# Editing a minibinder against an SMI1/KNR4 family protein

The target is an SMI1/KNR4 family protein from Verrucomicrobiaceae.

Target sequence: MMNAGRFVSLWNDLVKQVRIQAEAAGVPEVADDLQLVKAPQSLLLNPLFLPDAARFLVEAGLPGGCAPFLTFEAIAQGPISLTQLLDDDEVIPTELSRLESFFVLGSDNYGDSLCLDASRGGAIVCLNHEDRFQTSQFVASSVATLAEALLLINTKVPYSEFIRQLSLVDSPAANESAYLPVGANLPG

Starting binder sequence: KLTRRERAQERNRRGKPVGKVKFPPDFPQDAIDEFKARVDRGENRAAAFLDLMARYDAWEAAQ

Folding the sequences together gives this model.
């Protein structure tokens, strides 16, 4: 499983390389979007948040914006329960107790929320905003394996090698119909 | 009037504008156009630029 310190080192190497190209292309600001965003230290004291995931988010964080079409800037304010973001008419009332276990890490460009599911060992899922979060798609087994997948995607490892390497650390996440493989294989 | 969730989605969007990109004159313009189109429709500009970089690297290696 990806170590927090190793992830930070490898991700910052990526940012440095992108910054060189972005500066040469006249758009240096795009490299700033890739910078890691860390959760506040207070997350370590939250009894409802899984300790290993909290340590990873505090020590390493996740990229502010990255391929494939993801943003994780929300973790800077502390990952909050999905229900804390919703107005009463955005959720079916009988679903409130279930949704309270989902902590928002980020979102995709369709507006769907990527959440840590505290009730299932910290698996990462994408919740569909159009059906009031009743359906979900599996993303990764943990925040650490999510980070490893993002590193492979964003360093542009060839798709077959991305699948192969991800399958060694998070086999369900590497299924070609799963969220990240589908997103990494989209044209453009 | 936007709901709380819709306002959160607007804050999380990565459709920040990007300036004029600079590449060699013979680099395919359709790659640059695609990048700008992705940013214009609200895609994360860092993610779009990473894809543009990959196309540039492949193009440069084929020269």
């Amino acid at each position: 499983m990806m170590n927090a310190g190793r992830f930070v080192s490898l991700w910052n190497d990526l940012v440095k390389q992108v910054r060189i190209q972005a500066e040469a292309a006249g758009v240096p600001e795009v490299a700033d979007d890739l910078q890691l965003v860390k959760a506040p230290q207070s997350l370590l004291l939250n009894p409802l948040f899984l300790p290993d995931a909290a340590r990873f988010l505090v020590e390493a964080g996740l990229p502010g914006g990255c391929a494939p079409f993801l943003t994780f800037e929300a973790i800077a304010q502390g990952p909050i329960s999905l229900t804390q973001l919703l107005d009463d008419d955005e959720v079916i009332p009988t679903e409130l107790s279930r949704l309270e276990s989902f902590f928002v890490l980020g979102s995709d460009n369709y507006g769907d929320s990527l959440c840590l599911d505290a009730s299932r060992g910290g698996a990462i899922v994408c919740l569909n905003h159009e059906d009031r979060f009743q359906t979900s798609q599996f993303v990764a087994s943990s925040v650490a394996t999510l980070a490893e997948a993002l590193l492979l995607i964003n360093t542009k490892v060839p798709y077959s090698e991305f699948i192969r390497q991800l399958s060694l650390v998070d086999s369900p996440a590497a299924n070609e119909s799963a969220y990240l493989p589908v997103g990494a294989n989209l044209p453009g | 009037k936007l709901t709380r969730r819709e306002r959160a989605q607007e804050r999380n969007r990565r459709g920040k504008p990007v300036g004029k990109v600079k590449f060699p004159p013979d680099f395919p313009q359709d790659a640059i156009d695609e990048f700008k189109a992705r940013v214009d429709r609200g895609e994360n500009r860092a993610a779009a630029f990473l894809d543009l970089m990959a196309r540039y690297d492949a193009w440069e290696a084929a020269q």

All structures and binding outcomes here are computed predictions, and experiments might show something different.

## Round 1: K22N and R45K

The predicted verdict on the K22N and R45K variant is strongly detrimental. In the parent (the best design so far, here the starting binder), loop residue K22 shares a backbone hydrogen bond with target A25. Binder R45, in helix 2, lies against target E29 and V30 and forms a salt bridge with D33. The variant cannot be placed reliably on the target. Lysine keeps arginine's charge but may miss its reach, although either edit could be responsible. Neither is kept.

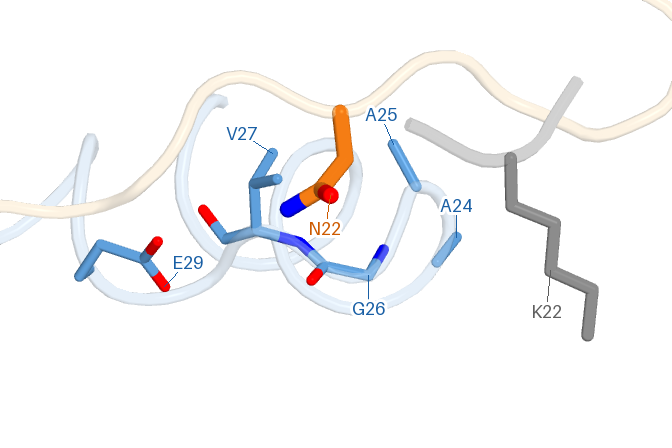
K22N overlaid on the parent's pose near target A25 and V27, with the old side chain in gray, the new one in orange and target residues in blue. Only one of the repeated predictions is pictured each time, with dashes for its possible hydrogen bonds; the text follows the consensus of the predictions, so the two can differ.

## Round 2: K16V

The short version for K16V is that binding is likely much worse. Binder K16 sits in a loop without a persistent target contact, yet the valine variant has no dependable binding mode. The contacts do not explain this result, and the parent stands.

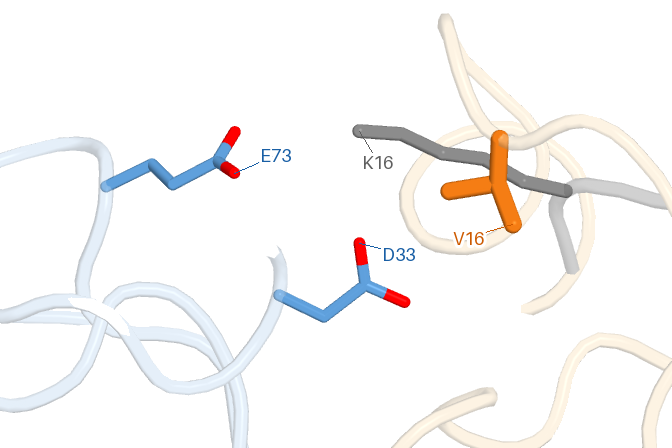
K16V with target D33 and E73.

## Round 3: F49I

If the binder is given F49I, it will likely bind the target far worse. In helix 2, binder F49 rests in a largely nonpolar patch formed by target V18, Q21, A22, A25, V27 and V30. Isoleucine is also hydrophobic, but it is smaller and branched, and probably cannot cover this surface as the flat ring does. The modelled complex becomes uncertain, and F49 stays.

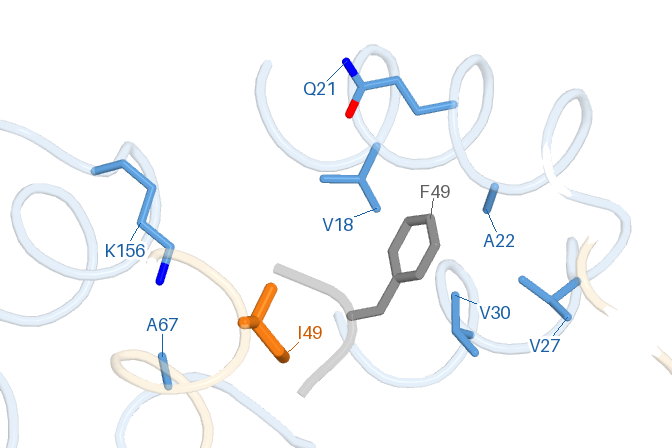
F49I overlaid on the parent's pose, with target V18, Q21, A22, V27 and V30.

## Round 4: R5F and R14Q

Compared with the parent, R5F with R14Q produces much looser predicted binding. Both binder loop arginines form salt bridges, R5 with target E90 and R14 with target E73, and they also touch target H129 and T71, respectively. Neutral replacements cannot keep those charge pairs, which may be why the variant has no clear placement. The two effects cannot be separated, and both edits are dropped.

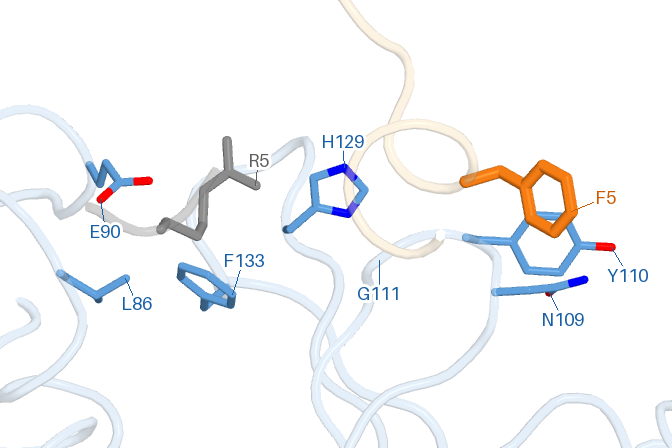
R5F overlaid on the parent's pose, with target E90, Y110 and H129.

## Round 5: F49N and M53Q

With F49N and M53Q introduced, the binder's predicted affinity falls sharply. In the parent's helix 2, F49 covers the target's nonpolar patch and M53, a turn along, touches target Q21. Both become polar amides, which presumably gain less from burial there. No reliable complex emerges, and this pair alone does not show which edit matters more. The parent is retained.

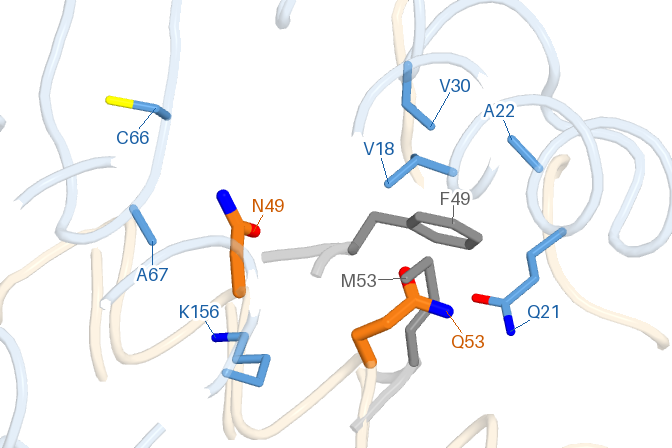
F49N and M53Q overlaid on the parent's pose, with target V18, Q21, A22 and V30.

## Round 6: F49N

Assessed alone, F49N is predicted to be strongly detrimental. The placement is again uncertain, so the loss in round 5 does not require M53Q. Since isoleucine also fares badly, the patch around target A22 and V30 seems to need the size and shape of phenylalanine as well as its nonpolar character. The edit is discarded.

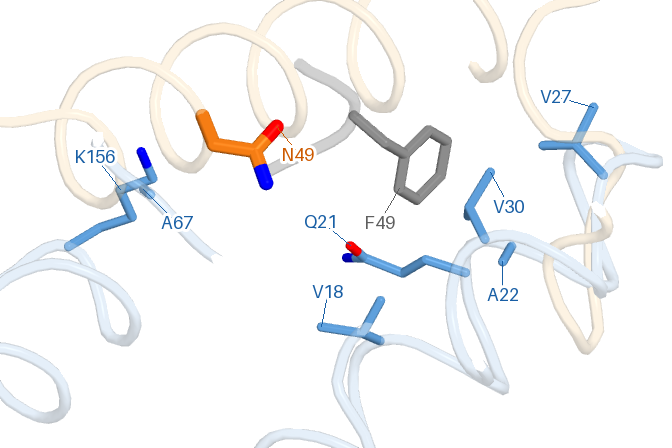
F49N overlaid on the parent's pose, with target V18, A22, V27 and V30.

## Round 7: R45H and D51T

In short, R45H with D51T likely means worse binding. In the parent's helix 2, R45 pairs with target D33, while D51 pairs with target K156 and touches G188. Histidine is mostly neutral and threonine is uncharged, so both salt bridges would probably be lost. The variant's structure is too uncertain to confirm this or to single out either edit, and neither is kept.

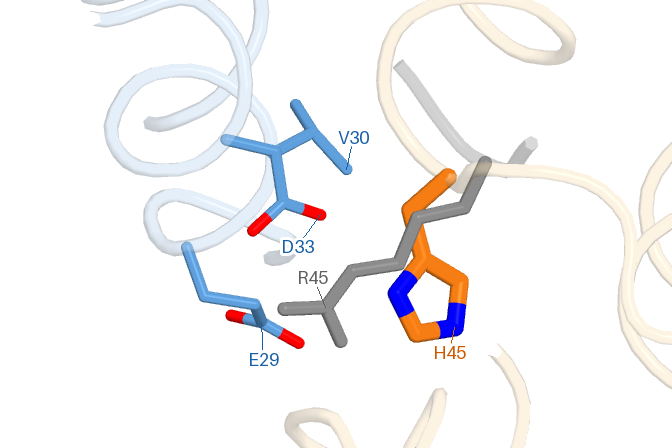
R45H with target E29, V30 and D33.

## Round 8: K16R and F49Y

Given K16R and F49Y, the binder will likely bind the target much worse. Both edits are conservative, yet no settled binding mode remains. Tyrosine adds a hydroxyl to binder residue 49, which may be hard to accommodate among the target's valines and alanines. Binder K16 has no lasting contact, but its sensitivity in round 2 means that K16R could also contribute. The parent stands.

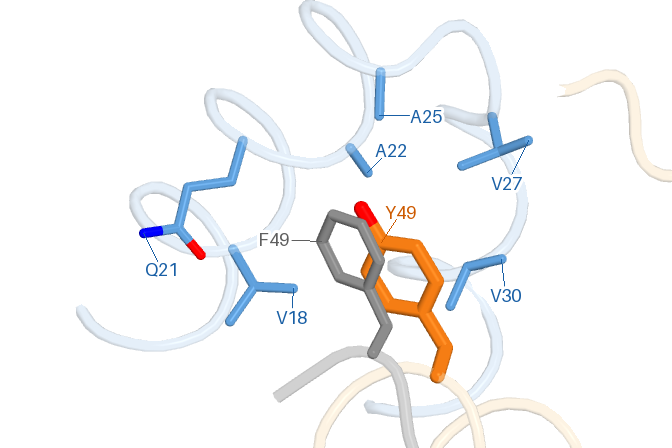
F49Y with target V18, Q21, A22, A25, V27 and V30.

## Round 9: L50E

Relative to the parent, L50E produces far looser predicted binding. Binder L50, in helix 2, lies against target N154, whereas the variant cannot be positioned with confidence. A plausible reason is the cost of stripping water from a charged carboxylate beside the hydrophobic contact made by binder F49. Leucine is retained.

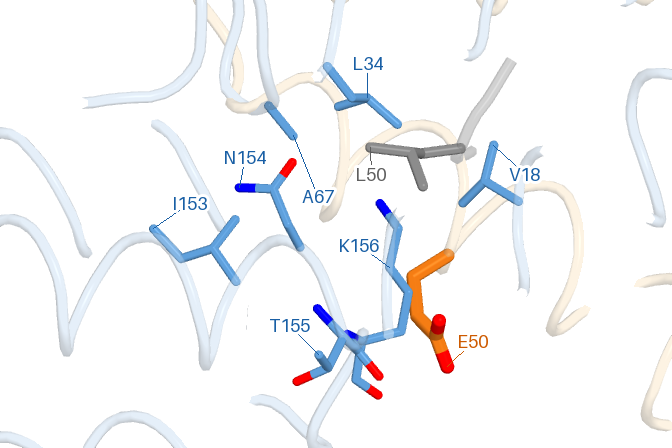
L50E overlaid on the parent's pose, with target V18, L34, N154 and K156.

## Round 10: G19Q

With G19Q introduced, the computed affinity falls. Binder G19 is a loop residue that only grazes target V27 and E29, and the variant's placement is unclear. Glycine may permit a backbone shape or close approach that glutamine hinders, but such light contacts do not settle the cause. The edit is dropped.

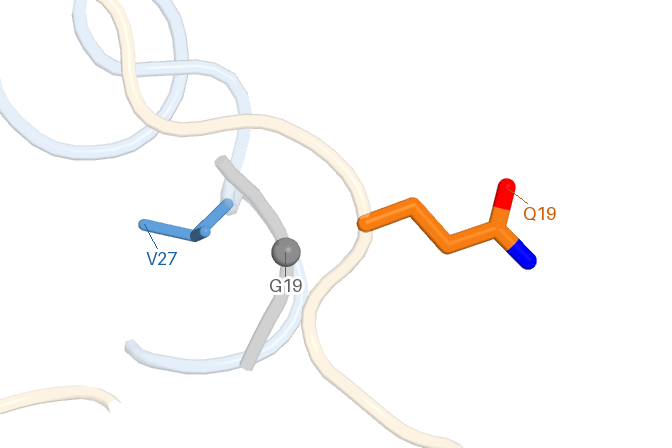
G19Q with target V27.

## Round 11: R5Y and R45Y

For the R5Y and R45Y variant, the computed verdict is strongly detrimental. Tyrosine cannot reproduce the salt bridges from binder R5 to target E90 or from binder R45 to target D33, and no trustworthy complex is obtained. This fits a preference for arginine opposite these acids, although neither position is isolated. The parent is unchanged.

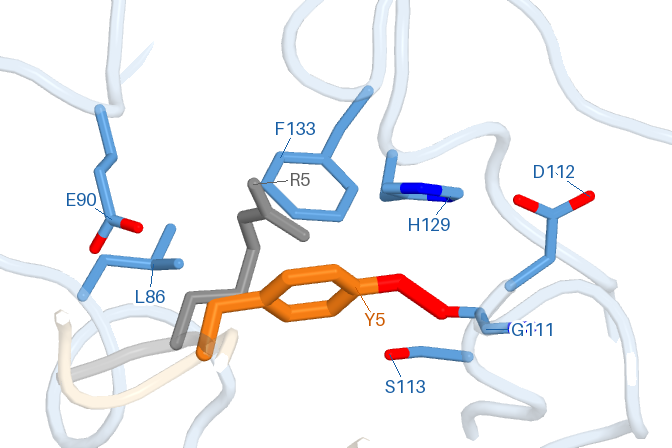
R5Y with target L86, E90 and H129.

## Round 12: A8P and Q9R

The short version for A8P with Q9R is likely better binding. In the parent's loop, Q9 touches target G111. The longer, positive R9 lies against target Y110, H129 and E130 and forms salt bridges with D112 and E130. Binder residue 8 makes no persistent contact as either alanine or proline.

The binder also shifts, so that its R14 loses target E73 and its K22 no longer rests against target A25. The new charge pairs may outweigh these losses, and proline may stiffen the loop, but the credit cannot be divided. Both edits are carried forward.

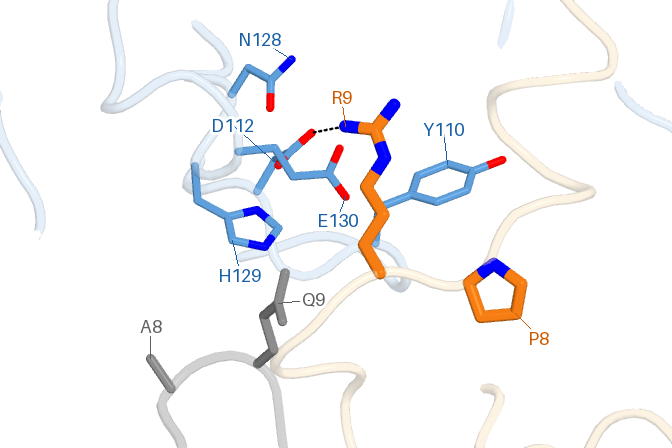
Q9R and A8P, with the old binder overlaid on the new pose beside target Y110, D112, H129 and E130.

## Round 13: E10D and A46F

If the binder receives E10D and A46F, it will likely bind far worse. In the parent, loop residue E10 has no regular target partner, while A46 in helix 2 fits against target D33 and L34. A phenyl ring may be too large for a site occupied by a methyl group. The variant's arrangement is uncertain, however, and an effect of E10D cannot be excluded. Neither edit is kept.

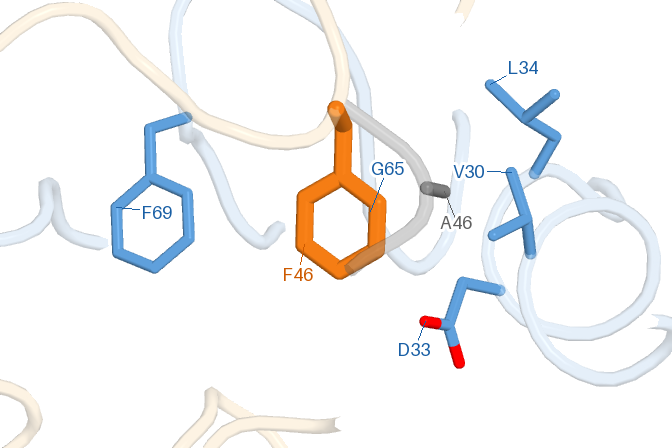
A46F with target V30, D33 and L34.

## Round 14: R5Q and N44P

Compared with the parent, R5Q with N44P produces tighter predicted binding. Binder N44, in the loop just before helix 2, touches target G65. P44 keeps that contact and adds target F69, an aromatic partner suited to the proline ring. Binder R5, which in this parent contacts and hydrogen-bonds to target Y110, becomes a glutamine with no consistent contact.

As the binder repositions, its R45 gains a backbone hydrogen bond to target D33 and its L50 reaches target K156. Binder R9 loses its salt bridge to target D112 and its packing against H129 and E130. Proline may help seat the helix, but it is not tested alone. Both edits enter the parent.

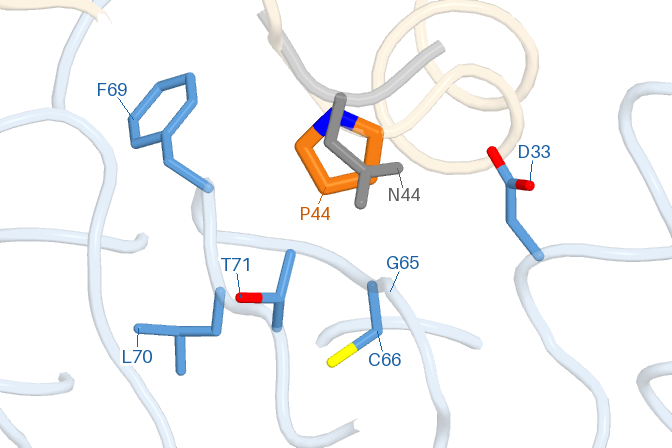
N44P with target G65, C66 and F69.

## Round 15: R4H and P44F

With R4H and P44F introduced, the modelled affinity drops steeply. In the parent's loops, R4 lies against target Y110, and P44 against target G65 and F69. The variant has no well-defined placement. Phenylalanine adds bulk and removes proline's backbone restraint, while histidine is shorter than arginine and largely uncharged. Either change could account for the loss, and both are discarded.

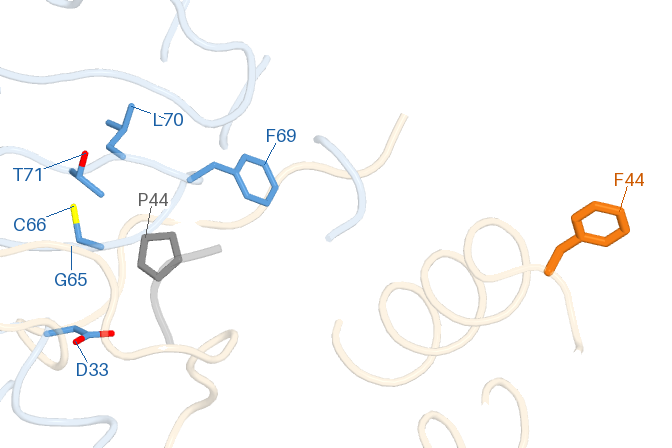
P44F overlaid on the parent's pose, with target G65, F69 and T71.

## Round 16: K16N and P44N

The K16N and P44N variant is predicted to be strongly detrimental to binding. In the current parent, loop residue K16 forms salt bridges with target D33 and E73, which neutral asparagine cannot maintain. P44N restores the original binder residue and removes the ring that meets target F69. Both losses are plausible causes, but the complex is too uncertain to distinguish them. The parent stands.

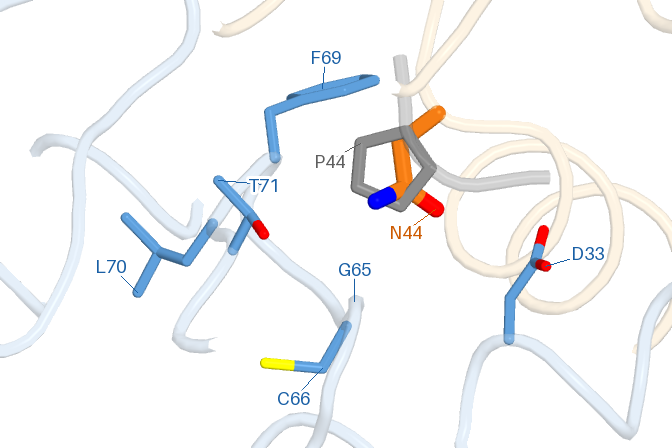
P44N with target D33, G65 and F69.

## Round 17: E43I

In brief, E43I likely gives better binding. Binder loop residue E43 touches target F69, whereas I43 settles against target N109 and G188. Binder R38, in helix 1, gives up its packing against G188 and gains a hydrogen bond to the backbone of target P187. The gain belongs to this single edit, perhaps because a nonpolar side chain is easier to bury here than a carboxylate. E43I is carried forward.

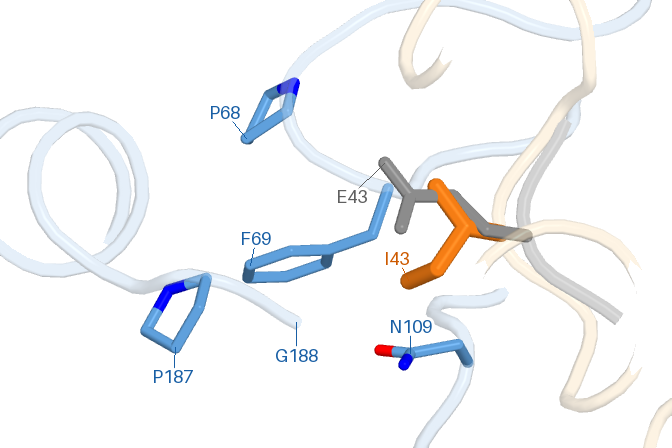
E43I with target F69, N109, P187 and G188.

## Round 18: T3S and I43E

Given T3S and I43E, the binder will likely bind the target much worse. Binder loop residue 3 has no stable contact before or after, while the restored E43 leaves target N109 and G188 for F69. The binder shifts, and its R38 trades the hydrogen bond to target P187 for contacts with G188. Binder R13 loses target N109, and binder V18 loses target V27. The direction agrees with round 17, which points to I43E, although T3S may add to the loss. Neither edit is kept.

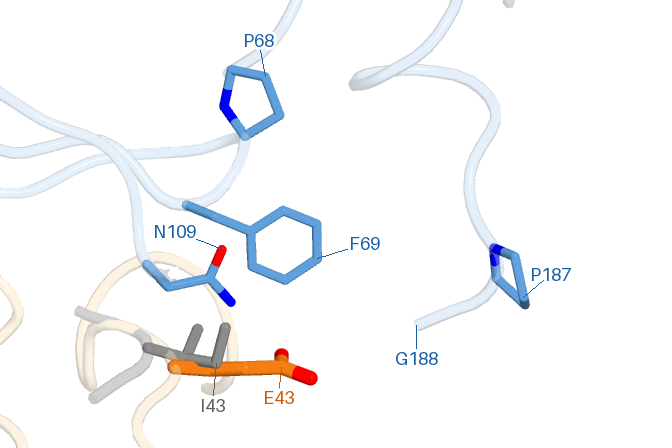
I43E with target F69, N109, P187 and G188.

## The final design

The best design overall comes from round 17. It carries R5Q, A8P, Q9R, E43I and N44P, has a confidently modelled interface, and is predicted to bind far better than the starting binder.

Final binder sequence: KLTRQERPRERNRRGKPVGKVKFPPDFPQDAIDEFKARVDRGIPRAAAFLDLMARYDAWEAAQ

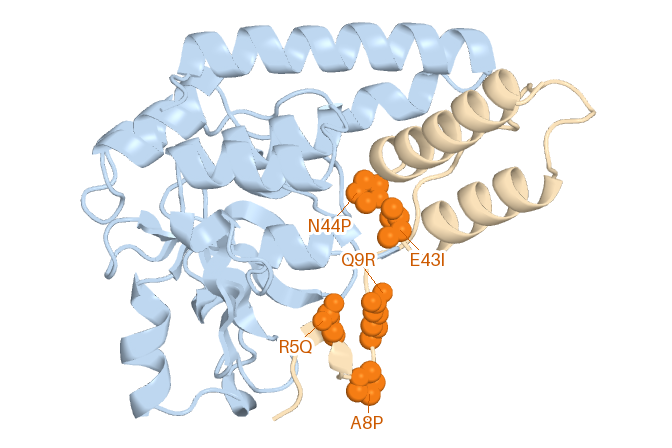
The whole final complex, with the target in pale blue, the binder in pale orange and side chains that differ from the start as orange spheres.

## What the target wants from a binder

The predictions favor an interface built around binder helix 2. Position 49 calls for phenylalanine against the target patch of V18, Q21, A22, A25, V27 and V30, and position 50 favors leucine over glutamate. Paired edits suggest, less firmly, a small residue at 46, arginine at 45 opposite target D33, and aspartate at 51 opposite target K156. Just before the helix, isoleucine is favored over glutamate at 43, and proline at 44 appears to suit target G65 and F69.

Along the binder's long N-terminal loop, the predictions favor positive side chains that can reach target acids. In the final model, binder K1 pairs with target D131, R4 with D108 and D112, R7 with D112, and K16 with D33 and E73. Charge alone is an incomplete guide: binder R9 ends up hydrogen-bonded to target Y110 and G188, and R5 is replaced in a favorable pair of edits.

The clearest changes to avoid in the binder are a smaller or polar residue at 49, an acid at 43 or 50, valine at 16 and glutamine at 19. Bulky rings at 44 or 46 also look unfavorable, although those predictions rest on paired edits.